A patch of exposed aromatic and aliphatic side chains, bordered by carboxylates, poses a double problem: a binder has to fit the oily surface closely without stranding the charges around it. The ribosomal silencing factor RsfS from a Paracoccaceae bacterium presents such a site, here to an antibody Fv.

Target sequence: MQEKSQKTLSTIRDCLEDNKAFDIIEIDLKGKTEEADFMLIATGSSKTQISAISQKVMIKLKKEKVLSKIEGIDNCDWVLIDAGDVILNLFKKEVRNFYDLEKFWGSSF

Starting heavy and light chains: VH: QVQLVQSGAEVKKPGSSVKVSCKAFGGSFIALAISWVRQAPGQGLEWMGRIIPALITINYAQKFQGRVTLIADKSTNTAYMELSSLRSEDTAVYYCAGGDAFDYFNGEAIWGQGTMVTVSS VL: DIQMTQSPSSLSASVGDRVTITCRASQGISIYLAWYQQKPEKAPKSLIYAASSLASGVPSRFSGSGSGTDFTLTISSLQPEDFATYYCQQYYSYTSTFGGGTKVEIK

This is the structural model for those sequences.
């Protein structure tokens, strides 16, 4: 049932928007991989903003009892938050451009 | 420091498939960008593709598009490379190599020991 | 794909010699170039990354230079254990490529 993953998606998306992350892209992964239902990709303006957003997302996921893991927080050029069915990738602009995710995921951008 | 251990040598018939494994030890699997590189006897290194588990992205060299499938299994910390429609020209040592996905500047790689795949009739 | 032209394809040198190997990219790759050493029947080993950064545990006689399209690996004083094949690799593009390799033989 997709209701749980939709709620987690909304929680993370709202947190990104409230905290002024930009170029927010939502990718529906159902039917494309079994690793997750959705991926959120967003850009932060600085390492400090990325760190702050990441911490706020983790707090909200904990409050909703969603088990999650975080990677990349030490450098904050790119932070991954793995919330199970929803994955957040939060980048500095330069790092996001390097990985060119729009080319890989195509129509979802 | 992460270490990569590959599956053993394989002998295959033309037209079949092979699946080579690459298991990560002593580090964070999700933090890796895992490349696959092959080397035919007496030949140079040939890049086949890369999987980045954190981004759930895969990039293939044009030569291998359609024949190679890269897989990452976070539950077992294992990456796989599957090559289909094997031909004698696919006889090679197949390597996995892991770099730090979260440091795009640092291209230092840790290599697996290699897996010999022999394709013969 | 970005083509990497490596030269020479082979060379012979004496212990103590200065050895220079070059690698040229078909388009600009900034500093996103790595050098590897491979001994017979062994996996490649990282020597240099980011054009000039020495990989962990690599002796200081190895150095790299260059940016853009032209890159150089230098061995300042060749040692017997440096007999190997050397490869450059660009990792600027999301599809990476290797140079053709340089076999270094000790006279």
């Amino acid at each position: 049932m997709q209701e749980k993953s939709q709620k987690t998606l909304s929680t993370i998306r709202d947190c990104l928007e409230d905290n002024k992350a930009f170029d927010i892209i939502e990718i529906d992964l159902k039917g494309k991989t079994e690793e997750a239902d959705f991926m959120l990709i967003a850009t932060g303006s600085s390492k400090t903003q990325i760190s702050a957003i990441s911490q706020k997302v983790m707090i909200k996921l904990k409050k909703e009892k969603v088990l999650s893991k975080i990677e990349g927080i030490d450098n904050c050029d790119w932070v991954l938050i793995d919330a199970g069915d929803v994955i957040l990738n939060l980048f500095k602009k330069e790092v996001r451009n390097f990985y060119d995710l729009e080319k890989f995921w195509g129509s979802s951008f | 420091q992460v270490q990569l251990v590959q599956s053993g040598a394989e002998v295959k018939k033309p037209g079949s498939s092979v699946k080579v494994s690459c298991k990560a030890f002593g580090g964070s699997f999700i933090a890796l960008a895992i490349s696959w590189v092959r080397q035919a006897p007496g030949q140079g290194l040939e890049w086949m593709g890369r999987i980045i588990p954190a981004l759930i992205t895969i990039n293939y060299a044009q030569k291998f598009q359609g024949r190679v499938t890269l897989i990452a299994d976070k539950s077992t910390n294992t990456a796989y490379m599957e090559l289909s429609s094997l031909r004698s020209e696919d006889t090679a040592v197949y390597y996995c190599a892991g770099g730090d996905a979260f440091d795009y500047f640092n291209g230092e790689a840790i290599w697996g020991q290699g897996t010999m795949v022999t394709v013969s009739s | 794909d970005i083509q990497m032209t490596q030269s020479p394809s082979s060379l012979s040198a004496s212990v103590g010699d200065r050895v220079t190997i070059t690698c040229r990219a078909s388009q600009g790759i900034s500093i996103y170039l790595a050098w590897y050493q491979q001994k017979p029947e062994k996996a490649p080993k990282s020597l240099i990354y980011a054009a000039s950064s020495l990989a962990s545990g690599v002796p200081s006689r190895f150095s790299g230079s260059g940016s853009g399209t032209d890159f150089t690996l230098t061995i300042s004083s060749l040692q017997p254990e440096d007999f190997a094949t050397y490869y450059c690799q660009q990792y600027y593009s999301y599809t990476s490529t290797f140079g053709g390799g340089t076999k270094v033989e000790i006279k």

Every structure and binding outcome here comes from prediction, with nothing measured. Numbering is sequential along each chain. Binder residues are marked heavy or light, and unmarked residues belong to the target. Each variant is built on and compared with the reference, the best design so far.

Heavy L55Y replaces a CDR-H2 leucine nestled among the target's Trp78, Asn89, Phe91, Tyr99 and Leu101. The predicted verdict on binding: much worsened. No reliable binding geometry emerges, but a plausible reading is that this hollow suits a compact, branched side chain better than a long, flat phenol.

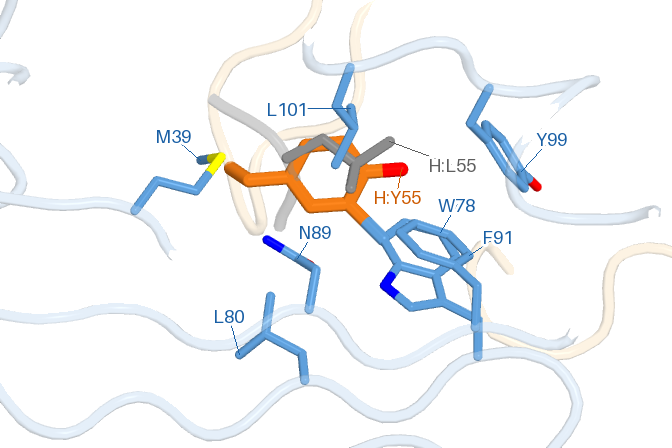
Heavy L55Y is shown near Trp78, Phe91 and Tyr99, with the old side chain gray, the new one orange and target residues blue. Each close-up shows one of several predicted models, with close polar atoms joined by dashes; only those that persist from model to model count as bonds in the text.

Heavy A101P alters a CDR-H3 alanine that lies against Trp78 and hydrogen-bonds to Tyr99 through its backbone, while light Y91L replaces a CDR-L3 tyrosine that grazes Phe98. The binder with both is predicted to underperform the reference. Its placement is uncertain. Proline restricts the backbone and might disturb the hydrogen bond, though either substitution could be responsible.

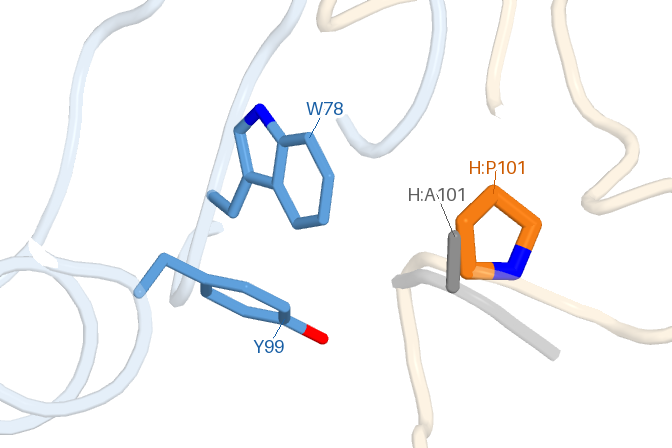
Heavy A101P is shown with target Trp78 and Tyr99.

Heavy G99S adds a side chain at a CDR-H3 position with no persistent target contact. This variant is expected to bind about the same, and it is not kept. Serine also makes no lasting contact, which probably explains the indifference.

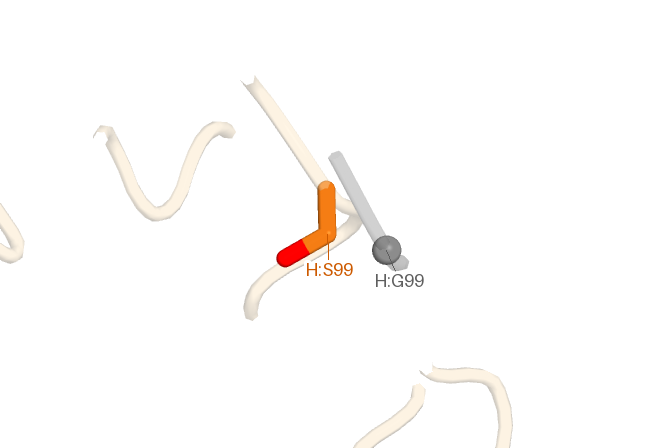
Heavy G99S is shown with no target residue near enough to draw.

Heavy L55F changes the leucine beside Trp78 and Phe91, and heavy I58T changes a CDR-H2 residue that brushes Phe104. Introduced together, they are a large setback for predicted binding. The complex is poorly defined; the leucine's more extensive contacts make its loss the likelier cause.

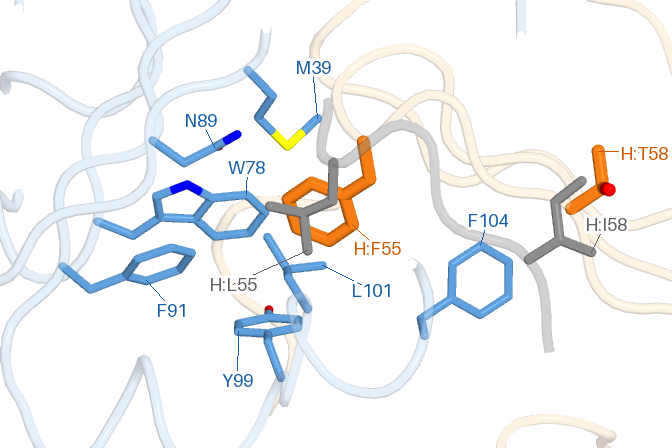
Heavy L55F and I58T appear with target Trp78, Phe91 and Phe104.

Heavy I30T replaces a CDR-H1 isoleucine resting on Glu71, while heavy L55W puts an indole in place of the leucine against Trp78 and Tyr99. The computed result is a large loss of binding relative to the reference. No dependable pose results. Tryptophan may be too bulky, although the threonine's share is unknown.

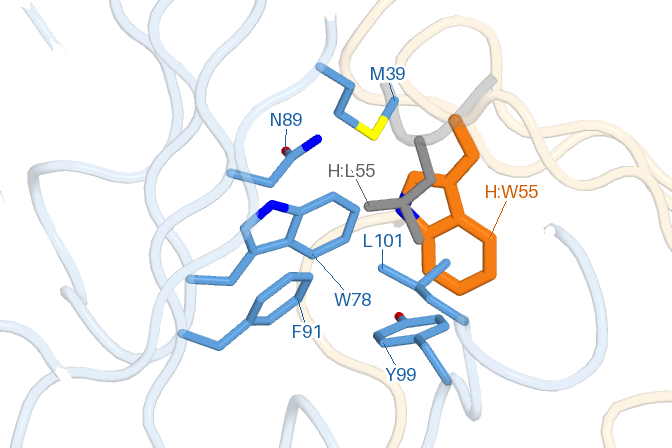
Heavy L55W, laid onto the earlier design's pose, is shown among target Trp78, Phe91 and Tyr99.

Heavy L55H exchanges the same leucine for a small polar ring, and heavy N59S shortens a CDR-H2 residue at the fringe of Phe104. When introduced into this binder, the pair impairs predicted binding. The new contacts cannot be assigned, but histidine presumably fits an oily hollow less well than leucine.

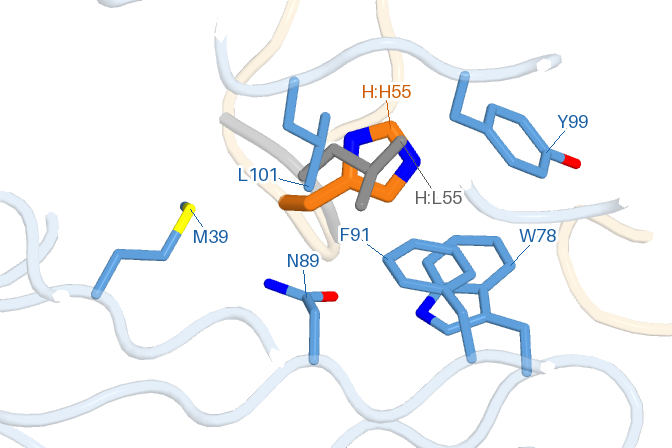
Heavy L55H is shown with target Trp78, Asn89 and Tyr99.

Heavy L55M replaces the leucine next to Trp78, and heavy Y104L removes a CDR-H3 ring lying against Val95, Phe98 and Tyr99. The modelled verdict on binding: worsened. With no trustworthy structure, methionine's greater flexibility and the loss of aromatic packing both remain possible causes.

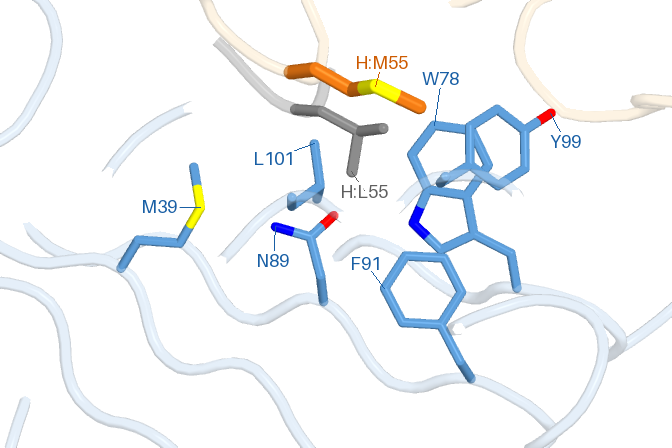
Heavy L55M appears beside target Trp78, Phe91 and Leu101.

Heavy L55F, in the Trp78 hollow, now accompanies light Y94F, which strips the hydroxyl from a CDR-L3 tyrosine that touches and hydrogen-bonds to Lys103. This binder is predicted to fall far short of the reference. Its orientation is unresolved, and a lost hydrogen bond may compound a poor fit at heavy position 55.

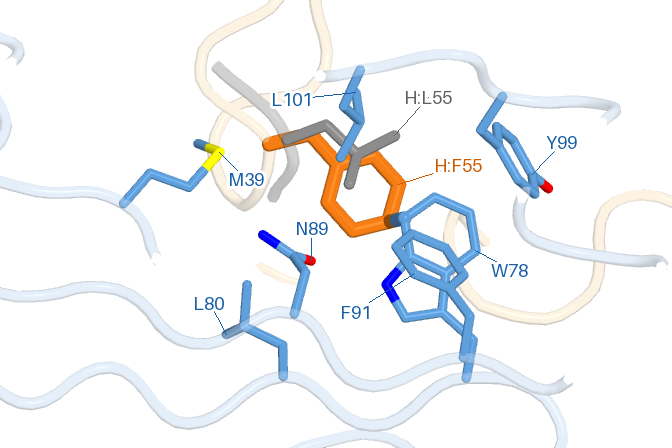
Heavy L55F is shown with target Trp78, Leu80 and Phe91.

Heavy L55K puts a charge where leucine meets Phe91 and Leu101, and heavy T57I changes a CDR-H2 threonine lying against Phe104 and Trp105. In the prediction, this variant binds far worse. It finds no convincing pose, perhaps because burying lysine among nonpolar groups is costly; the isoleucine's effect cannot be separated.

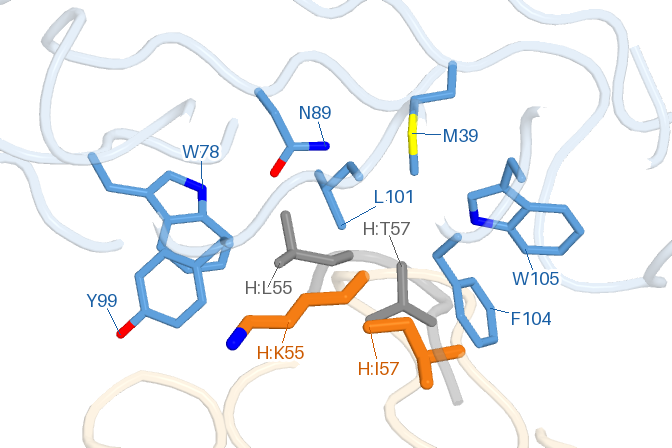
Heavy L55K and T57I appear with target Trp78, Phe104 and Trp105.

Heavy L55F, again replacing the leucine against Trp78, is paired with light Y92F, at a CDR-L3 tyrosine that only skims Phe98. Together they are a severe setback for computed binding. The geometry is again uncertain, but the same result with different partners points toward the shared heavy Phe55.

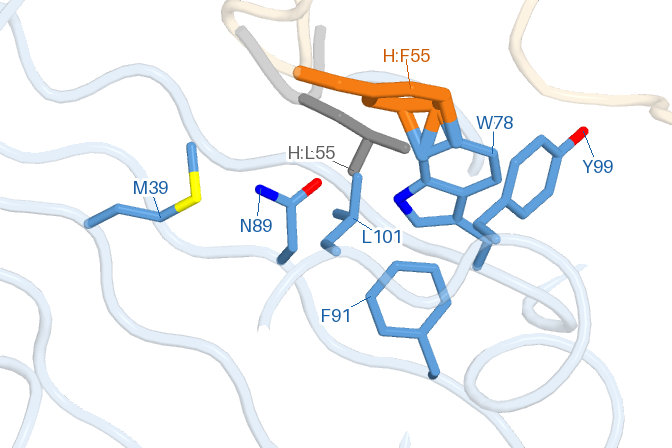
Heavy L55F is shown among target Trp78, Tyr99 and Leu101.

Heavy L55Q makes the residue facing Trp78 polar, while heavy I56V trims its CDR-H2 neighbor, which contacts Thr33, Met39, Ile87 and Trp105. For predicted binding, the result is a large loss. No contacts can be trusted, though both substitutions plausibly reduce nonpolar packing.

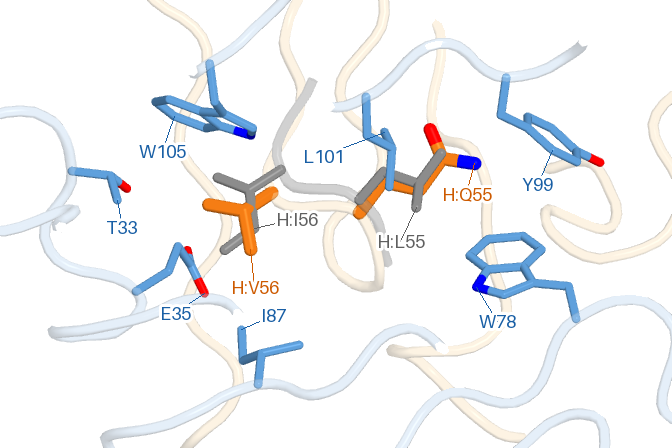
Heavy L55Q and I56V appear with target Trp78, Ile87 and Trp105.

Heavy S28D replaces a CDR-H1 serine that hydrogen-bonds to Glu71, and heavy I56Y enlarges the isoleucine against Met39 and Ile87. When introduced, they sharply impair modelled binding. The binder has no well-defined placement. Aspartate may repel Glu71, the tyrosine hydroxyl may be hard to bury, or both.

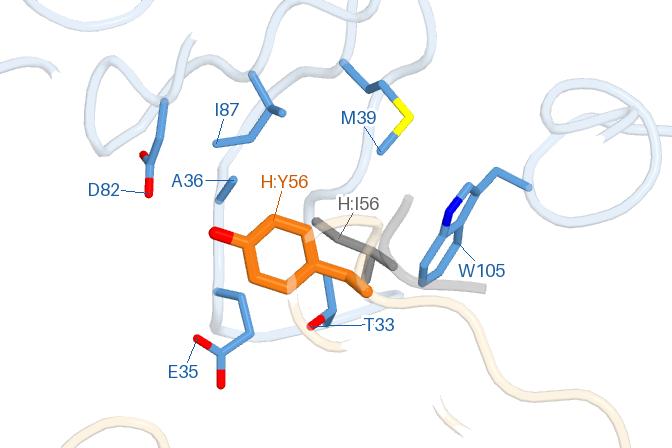
Heavy I56Y is shown with target Met39, Asp82 and Ile87.

Heavy I56F replaces the isoleucine touching Thr33, Met39, Ile87 and Trp105, while heavy F102L changes a CDR-H3 ring that covers Glu71, Gly72, Trp78 and Leu80. The predicted verdict on binding: greatly improved. This variant replaces the starting design as the reference.

Heavy Phe56 keeps Thr33, Met39 and Ile87, leaves Trp105, and reaches Leu29, Glu35 and Phe109. Heavy Leu102 retains the old ring's partners except Gly72. Elsewhere, heavy Ile30 shifts from Glu71 to Asp82, heavy Ser28 settles against Glu71, and heavy Asp73 approaches the like-charged Glu35. Heavy Ala54 loses Trp78, and heavy Leu55 loses Tyr99. The new ring probably fills a broad nonpolar recess more completely, but neither substitution is tested alone, so the credit belongs to the pair.

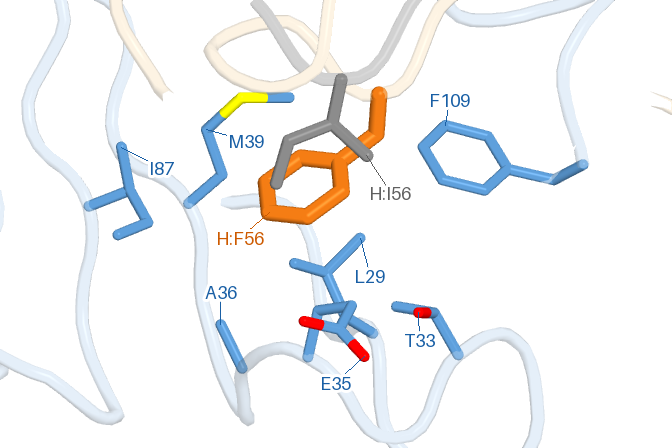
Heavy I56F is shown among target Leu29, Met39, Ile87 and Phe109.

Heavy R50P replaces a CDR-H2 arginine in glancing contact with Phe104. The binder with this substitution is expected to underperform the reference. Proline makes no sustained target contact, and heavy Phe56 trades Phe109 for Trp105, suggesting that a change at the loop's base repositions its tip.

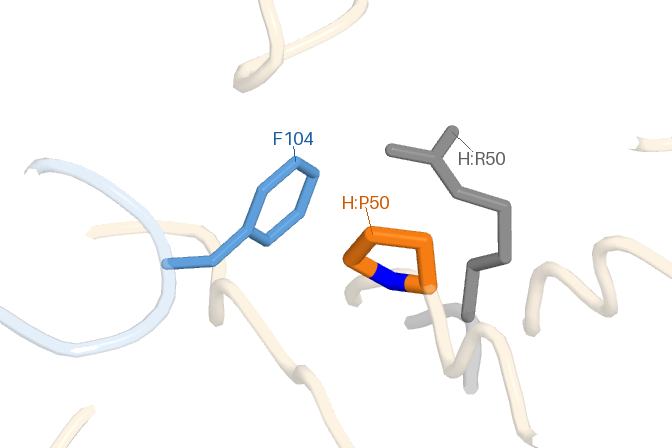
Heavy R50P is shown with target Phe104.

Heavy T57E puts a carboxylate in place of the threonine resting on Phe104. This variant is computed to bind worse. Glutamate still touches Phe104, so the contacts do not explain the loss; the cost of drawing a charge out of water might.

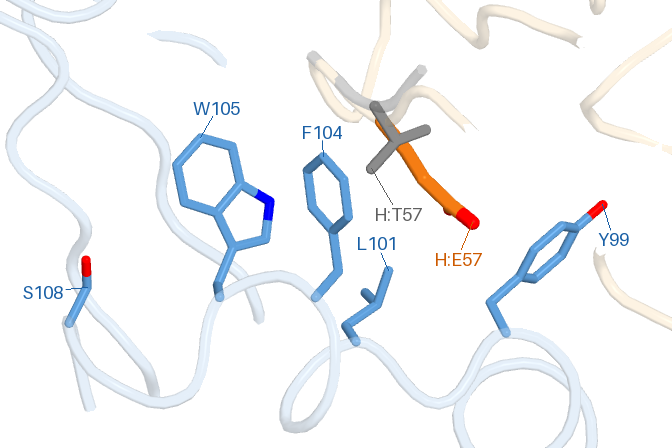
Heavy T57E appears near target Phe104, Trp105 and Ser108.

Heavy F56L removes the ring that meets Leu29, Met39 and Phe109, and heavy L102D replaces the leucine against Glu71, Trp78 and Leu80. Introduced together, they are a major setback for predicted binding. No credible pose remains. Leucine may underfill the recess, while aspartate would bring a negative charge toward Glu71 and its oily neighbors.

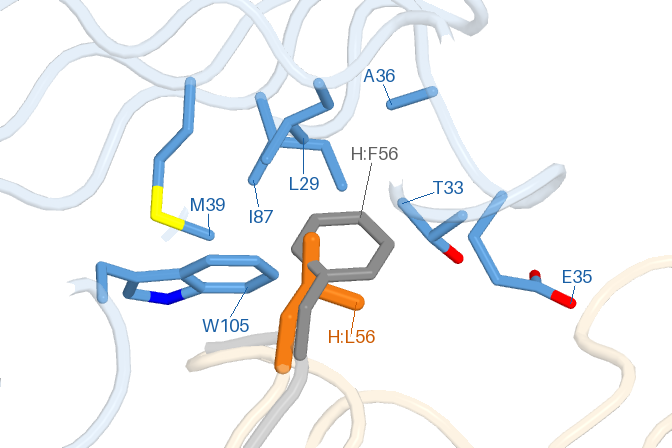
Heavy F56L is shown with target Leu29, Met39 and Ile87.

Heavy A31S adds a hydroxyl to a CDR-H1 alanine lying against Glu71. The result is a predicted gain in binding over the reference, and the substitution is kept. Serine still touches Glu71, with no hydrogen bond evident. Heavy Leu55 gains Trp105 but loses Phe91 and Leu101, heavy Tyr104 gains Phe104, heavy Phe105 gains Phe98, and heavy Ala101 leaves Trp78. A small polar group may suit the acidic rim, though the local contact alone does not account for the gain.

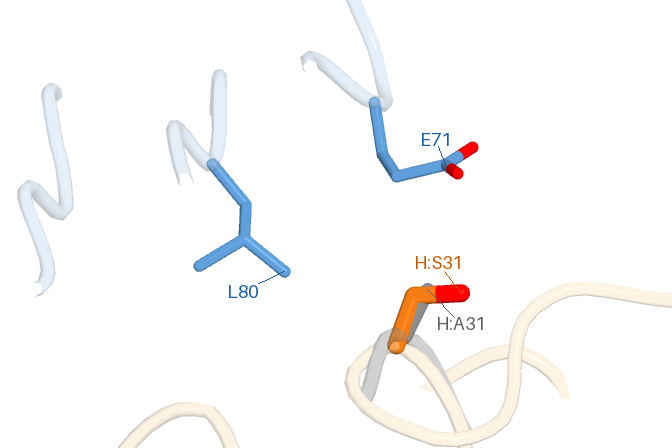
Heavy A31S is shown with target Glu71 and Leu80.

The best design overall carries heavy A31S, I56F and F102L. Its interface is modelled with confidence, and it is predicted to bind far better than the start.

Final sequences: VH: QVQLVQSGAEVKKPGSSVKVSCKAFGGSFISLAISWVRQAPGQGLEWMGRIIPALFTINYAQKFQGRVTLIADKSTNTAYMELSSLRSEDTAVYYCAGGDALDYFNGEAIWGQGTMVTVSS VL: DIQMTQSPSSLSASVGDRVTITCRASQGISIYLAWYQQKPEKAPKSLIYAASSLASGVPSRFSGSGSGTDFTLTISSLQPEDFATYYCQQYYSYTSTFGGGTKVEIK

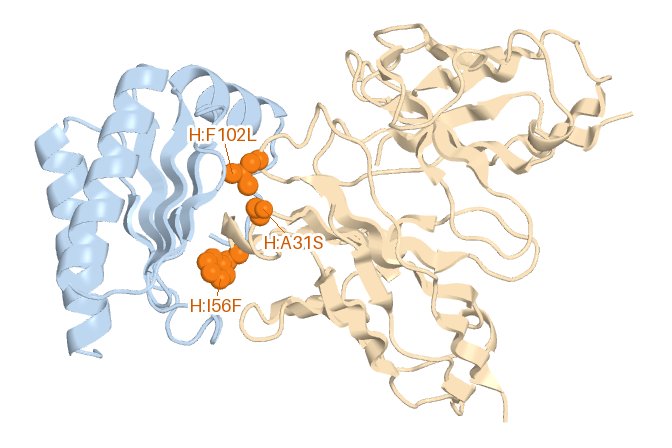
The whole final complex is shown with the target pale blue, the binder pale orange and the side chains that differ from the start as orange spheres.

The predictions favor a closely fitted nonpolar core built on CDR-H2: leucine at heavy 55 against Trp78, Asn89 and Trp105, and phenylalanine at heavy 56 among Leu29, Met39, Ile87 and Phe109. That ring is favored in combination with leucine at heavy 102, over Trp78 and Leu80. Heavy Tyr104 and heavy Phe105 cover the target's Phe98, Tyr99 and Phe104. At the rim, serines at heavy 28 and 31 meet Glu71, heavy Lys74 in the framework forms a salt bridge with Asp82, and light Tyr94 rests on Lys103.

The predictions disfavor every tested replacement of heavy Leu55, whether aromatic, polar, charged or flexible, although only tyrosine is tried alone. They also argue against proline at heavy 50 and glutamate at heavy 57. On the weaker evidence of paired substitutions, they favor keeping proline out of heavy 101 and aspartate away from the positions facing Glu71.